Student: How does a binder grip a site where a small hydrophobic patch lies among charged side chains and exposed backbone? The target is SCO1/SenC from Leptospira, and the binder is a nanobody.

Target sequence: MDLSSAWETDQGKTVTFQKLAGEKFILSVFYTSCKTVCPLVIRDLKEMDRNRTFQNEKIVLVDIDAKDKAIDLENFRKREELNDRWILIRGTEPNIRELAAVLEINYRSNGPEIEHTVGKFEVSEDGQIRKIIERKPVLE

Starting nanobody: QVQLQESGGGLVQAGGSLRLSCAASGSVTSIYLAGWYRQAPGKQREFVAISIRRFANYAGSVKGRFTISRDNAKNTVYLQMNSLEPEDTAVYYCNVEVDGKMYWGQGTQVTVSA

Computed backbone of the complex, before any changes:
């Protein structure tokens, strides 16, 4: 993954995917007002982590609603009880669009909700992206 | 590409039950997300139920009465609707996510008479 765009964490810190390079991490998308699918994605990721599918990787959640602010991400973290292994980032509409194209995910607004592909990705230490396929749960 | 075919809708008296089916065909590798939405005349489409793997979530108005399930061998998603009420009258749509793409069905009409 070779994206130079800057993103903002829920704590106001600037990060780039280049800065995350060199470590393996898990990547998915969300938005803070999502009360339906996003809680299920979080529960799925937490269960995969508990079952040792992950090896203590950071989990990066990208907010696809450009109108969400850092405080909205902070409130989401508290609501979903996410610890410091979870990195919540927000960006501009162009940054979100570029990332969505790289990940081959779709999203669009539908009234107050954002319809989107739910994607889970593993990003390797050298920046290679692998979609995590639902069919084969990994148990260690 | 994936095609969805909904079935199981119809006319039912209040208190009755229906089971909706949503059969996926075509290039179906695996269904990650499955969901049901509904739209009554003059209203916006609203969330009914969604599942990811073994987890499910429901709209408050249907919780306890409706159950989403799936048969992965048949690539089919179900909505069991019990204790139906006239306000459940709507066109019901399924959607699924396969290989990072969302697909929608054409809808099936459910009409609940008093």
């Amino acid at each position: 993954m070779d994206l130079s765009s800057a993103w903002e964490t829920d704590q106001g810190k600037t990060v780039t995917f280049q800065k995350l390079a060199g470590e393996k991490f898990i990547l998915s998308v969300f938005y803070t007002s999502c009360k339906t699918v996003c809680p299920l994605v979080i529960r799925d990721l937490k269960e995969m982590d508990r079952n040792r599918t992950f090896q203590n990787e950071k989990i990066v959640l990208v907010d696809i609603d450009a109108k969400d602010k850092a405080i909205d991400l902070e409130n989401f973290r508290k609501r979903e009880e996410l610890n410091d292994r979870w990195i919540l980032i927000r960006g501009t509409e162009p940054n979100i669009r570029e990332l969505a194209a790289v990940l081959e995910i779709n999203y669009r607004s539908n009234g107050p909700e954002i319809e989107h592909t739910v994607g889970k990705f593993e990003v390797s230490e050298d920046g290679q992206i692998r979609k995590i396929i639902e069919r084969k749960p990994v148990l260690e | 590409q994936v095609q969805l075919q909904e079935s199981g809708g119809g006319l039912v008296q209040a208190g009755g039950s229906l089971r909706l089916s949503c059969a996926a065909s075509g290039s179906v590798t695996s269904i990650y997300l499955a969901g049901w939405y509904r739209q009554a005349p003059g209203k916006q489409r609203e969330f009914v139920a969604i599942s990811i793997r073994r987890f499910a979530n429901y709209a408050g108005s249907v919780k306890g009465r409706f159950t989403i399930s799936r048969d992965n061998a048949k690539n089919t998603v179900y909505l069991q609707m019990n204790s139906l009420e006239p306000e459940d009258t709507a066109v019901y749509y399924c959607n699924v996510e396969v290989d990072g793409k969302m697909y929608w069905g054409q809808g099936t009409q459910v009409t609940v008479s008093a």

Tutor: It has to cover the greasy surface while finding partners for the polar groups it buries. All structures and outcomes here are computed predictions, with no experimental measurement behind them. Numbering runs sequentially along each chain, without an antibody scheme.

At the start, the binder's CDR2 lies against the target helix from Val37 to Glu47. CDR3 meets the target loop at Thr117 and Val118, and CDR1 reaches both regions. Each design is compared with its parent, the best design so far.

Student: What does I52V do in CDR2?

Tutor: It is predicted to be tolerated, with no real gain, so the parent stays. The binder's Ile52 rests against target Leu40, Val41 and Asp44, whereas valine, one carbon smaller, retains only Leu40. The extra reach seems dispensable here.

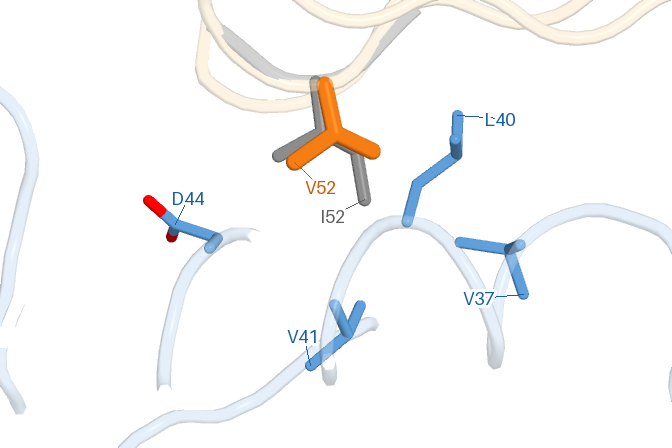
I52V, with the old side chain gray, the new one orange, and target Val37, Leu40, Val41 and Asp44 blue. The close-ups each come from a single predicted structure, whose polar contacts are dashed; the description keeps to bonds found in a majority of the models.

Student: And R54K, in the same loop?

Tutor: The modelled interface is about as good as before, and the parent keeps Arg54. Either side chain forms a salt bridge with target Glu47, suggesting that positive charge is what counts. Binder Tyr32 loses contact with target Glu134 at no evident cost.

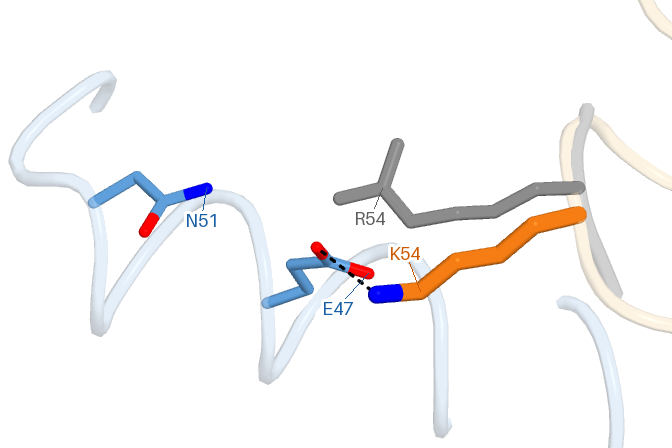
R54K beside target Glu47 and Asn51.

Student: What about N57S, further along CDR2?

Tutor: It is predicted to be damaging and is dropped. The binder's Asn57 hydrogen-bonds to the backbone of target Lys35 and Thr36 and leans on Leu40. With serine, the nanobody cannot be placed reliably. The shorter side chain probably cannot reproduce the amide's bonds.

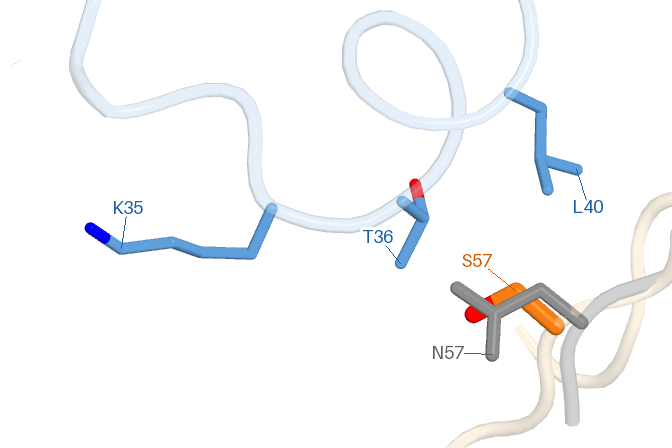
N57S with target Lys35, Thr36 and Leu40.

Student: How does L33V in CDR1 fare?

Tutor: The modelled interface improves, and Val33 enters the parent. Like leucine, it touches target Val37 and Val118, so the local contacts don't explain the gain. A hydrogen bond appears elsewhere, between binder Asn75 and target Lys136, perhaps because the smaller residue lets the nanobody settle differently.

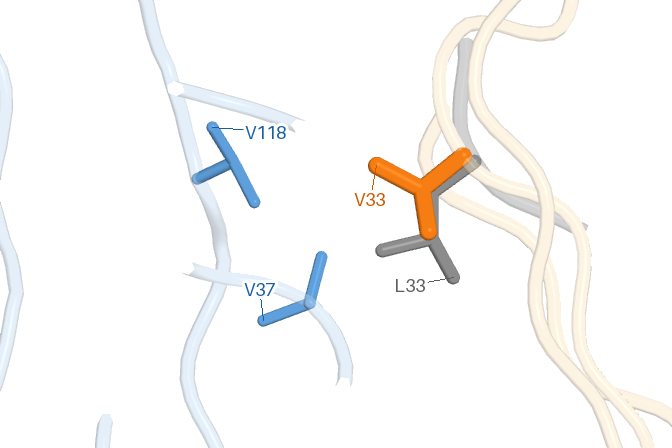
L33V near target Val37 and Val118.

Student: Suppose V28W, T29V and S30K in CDR1 come with N57Q?

Tutor: That is predicted to diminish binding greatly, so the parent stands. In it, Val28 and Thr29 only graze target Lys136, while Ser30 bonds to the backbone of target Glu134 and touches Arg135. The variant has no dependable placement. Added CDR1 bulk or an overlong amide at binder position 57 could be responsible, but their effects can't be separated.

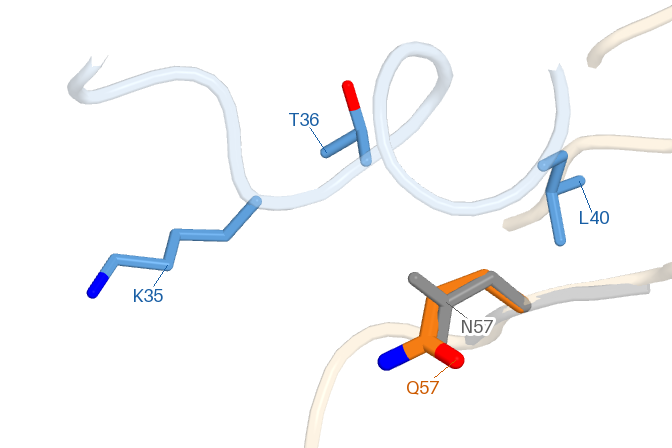
N57Q, with the variant laid onto the parent's pose, beside target Lys35, Thr36 and Leu40.

Student: What happens with I52L, R53N and N57D in CDR2, plus E97I in CDR3?

Tutor: The modelled interface deteriorates sharply, and none is kept. The parent's Arg53 forms salt bridges with target Asp44 and Glu47, and its Glu97 bonds to the backbone of target Val118. No convincing arrangement emerges for the variant. Removing a cation and adding a carboxylate near an acidic helix may hurt, as may losing the polar side chain at 97.

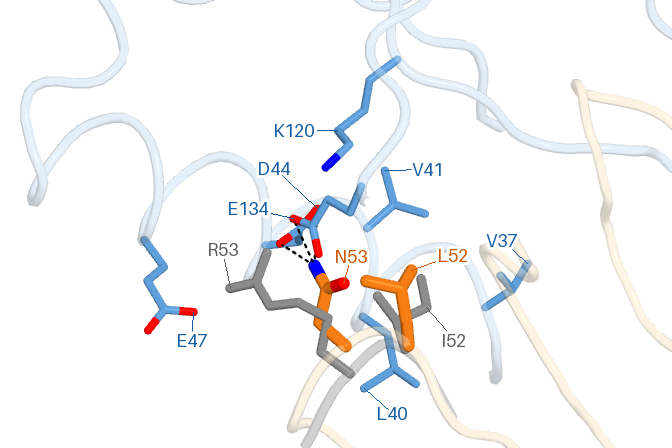
R53N and I52L with target residues including Leu40, Val41, Asp44 and Glu47.

Student: And E97Q alone?

Tutor: This substitution is predicted to be advantageous and joins Val33 in the parent. Glutamine keeps glutamate's contacts with target Thr117 and Val118, including the backbone bond, although binder Ser30 loosens from target Glu134. A neutral amide plausibly does the same job while costing less to remove from water.

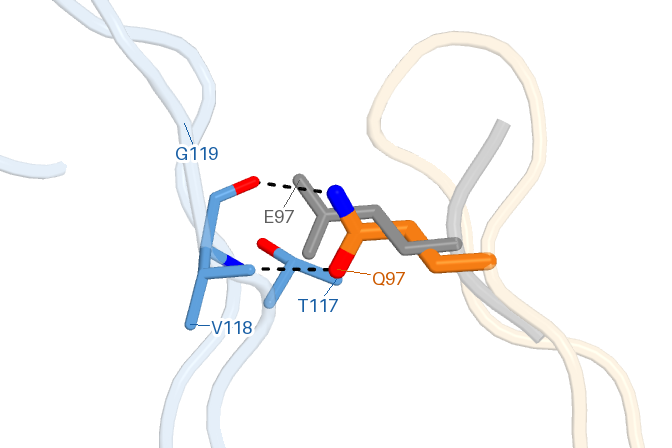
E97Q alongside target Thr117, Val118 and Gly119.

Student: What of S30Y and Y32K in CDR1, with F55D and N57V in CDR2?

Tutor: Together they are predicted to be severely damaging and are discarded. The parent's Ser30 is now marginal, but Tyr32 bonds to target Asp44, Phe55 covers target Arg43, Asp44 and Glu47, and Asn57 holds the backbone of target Thr36. The variant's position is uncertain. Aspartate may be repelled by the helix's acids, and valine has no side-chain hydrogen bond to offer, though neither is examined alone.

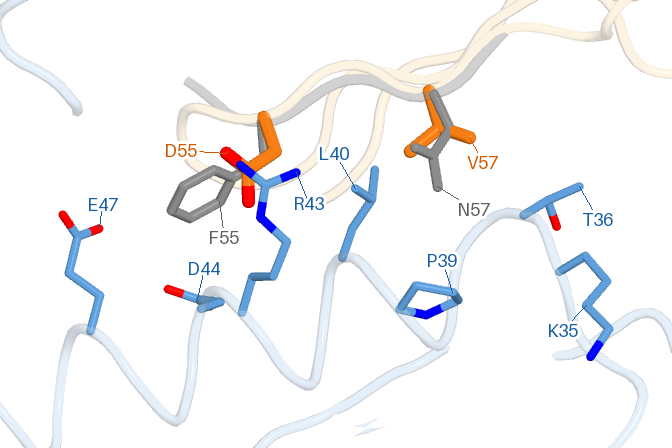
N57V and F55D, overlaid on the parent's pose, with target residues including Thr36, Leu40, Arg43, Asp44 and Glu47.

Student: What does M102F do in CDR3?

Tutor: It is predicted to diminish binding, so Met102 stays. Methionine touches only target Thr117, while phenylalanine also reaches Glu115 and His116. Binder Val33 and Ile52 gain contacts with target Val118 and Val37, respectively. These additions don't explain the setback: touching more of the target need not mean fitting it better.

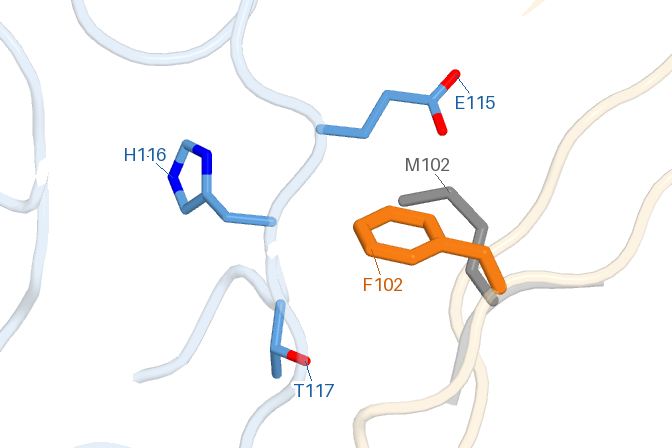
M102F beside target Glu115, His116 and Thr117.

Student: How about I52F, R53G and F55Y in CDR2, with Q97P in CDR3?

Tutor: The modelled interface deteriorates badly, leaving the parent unchanged. The original CDR2 residues cover the target helix and pair with its acids, while Gln97 bonds to the target loop. The variant finds no trustworthy pose. Glycine cannot form salt bridges and proline cannot donate a hydrogen bond, so both regions may suffer at once.

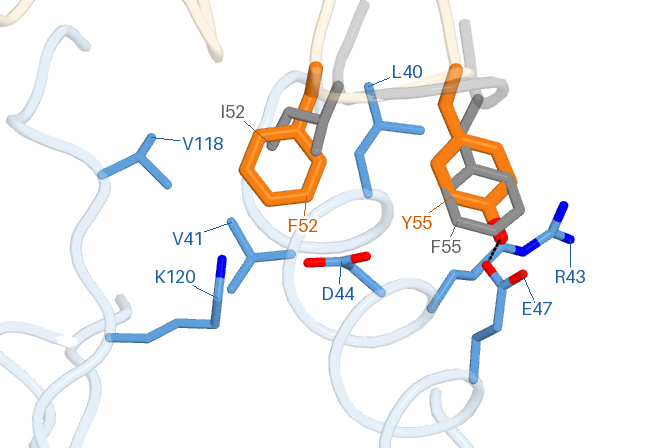
I52F and F55Y among target residues including Leu40, Val41, Arg43, Asp44 and Glu47.

Student: What follows from N57T?

Tutor: It is predicted to be damaging, and Asn57 remains. Threonine preserves the contact with target Leu40 but loses the bond to the Thr36 backbone. Taken with the serine result, this suggests that a small hydroxyl side chain cannot match asparagine's reach and geometry.

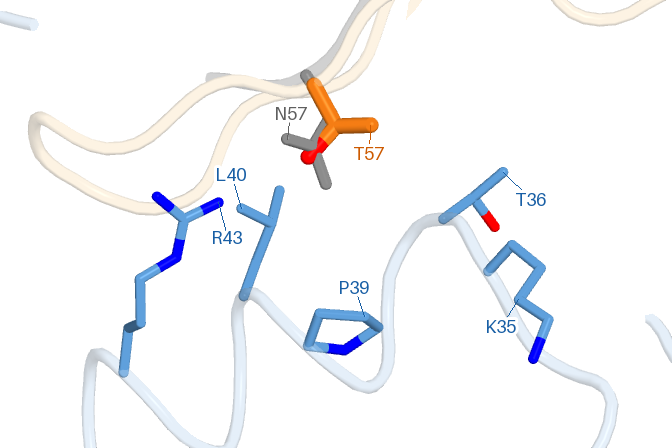
N57T with target Lys35, Thr36, Pro39, Leu40 and Arg43.

Student: And Y32N in CDR1?

Tutor: This is predicted to diminish binding sharply, so the parent keeps Tyr32. Tyrosine bonds to target Asp44 and lies against Val118 and Lys120, whereas asparagine merely brushes Val118. Other contacts rearrange, with binder Val33 trading target Val37 for Val118, and binder Ile50 and Met102 losing target Thr36 and Thr117. In this setting, the small residue apparently cannot fill the ring's place.

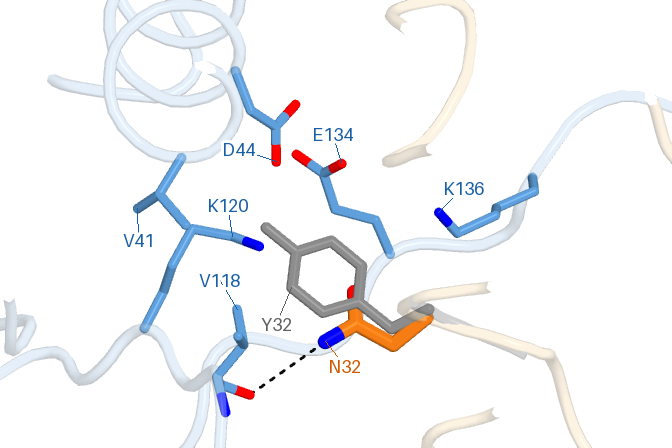
Y32N with target residues including Asp44, Val118 and Lys120.

Student: What if R53N and N57D in CDR2 accompany Q97I and M102Y in CDR3?

Tutor: The set is predicted to be highly damaging and is left behind. It replaces the binder's partners for target Asp44, Glu47, Thr36, Val118 and Thr117, and no reliable complex results. Lost charge pairing and backbone bonds are plausible causes, but no single substitution can be blamed.

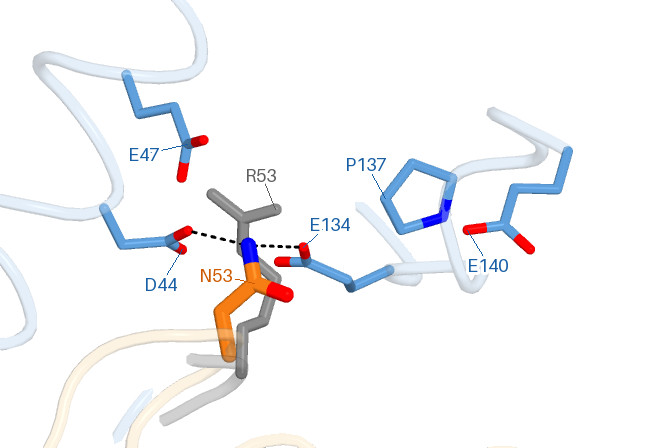
R53N with target residues including Asp44, Glu47 and Glu134.

Student: What about Y32N in CDR1, I52L in CDR2, and V98D and M102F in CDR3?

Tutor: This combination is predicted to boost binding greatly and becomes the parent. The pose shifts. Binder Asn32 bonds to the backbone of target Val118, replacing tyrosine's bond to Asp44. Binder Leu52 keeps target Leu40 and Val41 and exchanges Asp44 for Val118. Where methionine met only target Thr117, Phe102 also spreads over Asn106, Arg108, Glu115 and His116. Binder position 98 makes no lasting contact before or after.

Elsewhere, binder Asn95 gains a bond to target Glu115, Phe55 reaches target Leu40, and Val33 gains packing against target Val118 as Gln97 gives it up. Y32N and M102F are each unfavorable alone, so they probably suit the shifted pose better than the earlier one. Which substitution drives the shift is unresolved.

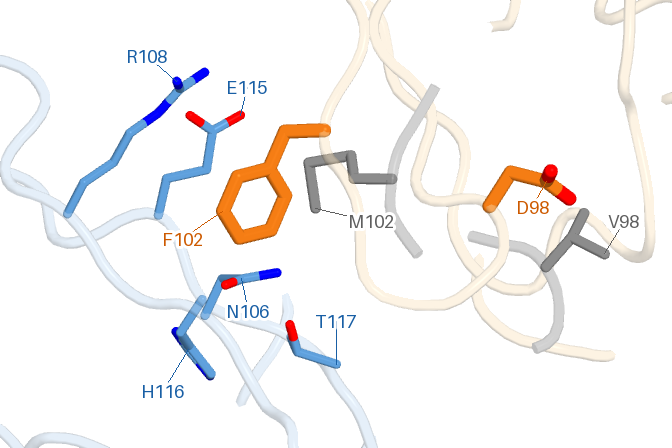
M102F and V98D with target Asn106, Arg108, Glu115, His116 and Thr117.

Student: How does F55K in CDR2 fare with G100Y, K101H and F102N in CDR3?

Tutor: The modelled interface deteriorates steeply, and the parent is retained. Its Phe55 covers the target helix, Phe102 covers the surface around target His116, and the Gly100 backbone bonds to target Asn106 and Thr117. Lys101 has no stable partner. The variant cannot be positioned with confidence, perhaps because both rings are gone or because tyrosine distorts the loop.

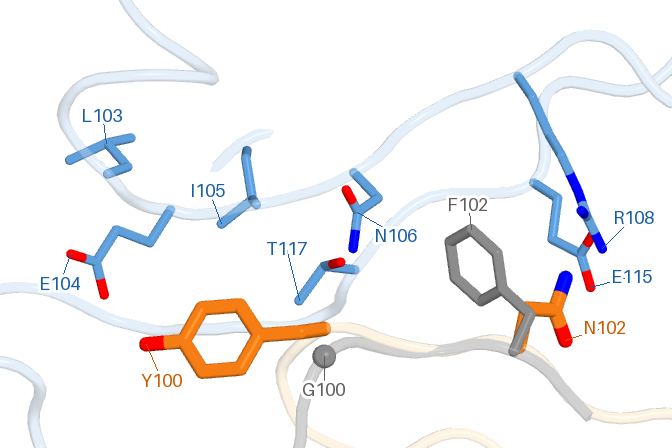
F102N and G100Y, superimposed on the parent's pose, with target residues including Asn106, Arg108, Glu115 and Thr117.

Student: Which design is best overall?

Tutor: The one carrying Y32N, L33V, I52L, E97Q, V98D and M102F. Its interface is predicted with confidence and improves greatly on the start.

Final nanobody: QVQLQESGGGLVQAGGSLRLSCAASGSVTSINVAGWYRQAPGKQREFVAISLRRFANYAGSVKGRFTISRDNAKNTVYLQMNSLEPEDTAVYYCNVQDDGKFYWGQGTQVTVSA

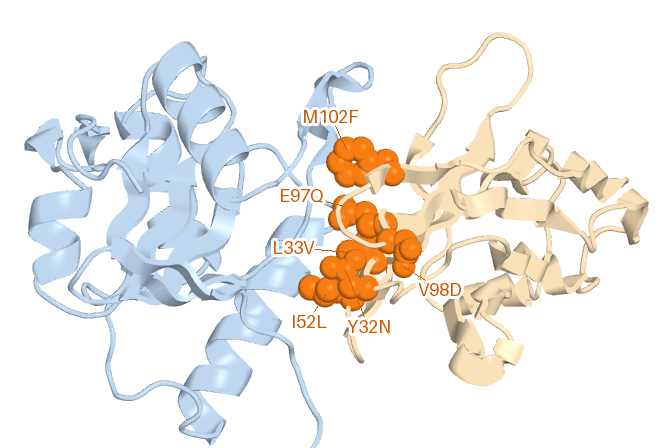
The final complex, with the target pale blue, the binder pale orange, and side chains that differ from the start as orange spheres.

Student: So what does this target want from a binder?

Tutor: The predictions favor aliphatic residues at binder positions 33, 50 and 52 over target Val37, Leu40, Val41 and Val118, with Phe55 along the helix. They favor positive charges at 53 and 54 facing target Asp44 and Glu47, and lysine also serves at 54. Exposed target backbone suits neutral amides, namely binder Asn57 and Gln97, while Gly100 contributes its own backbone. Asn32 and Phe102 are favored only in the combination that includes Leu52 and Asp98.

They argue against serine or threonine at 57, and against stripping several charged, amide or aromatic contacts together. They also caution against judging a substitution by how much it touches, or apart from the changes that accompany it.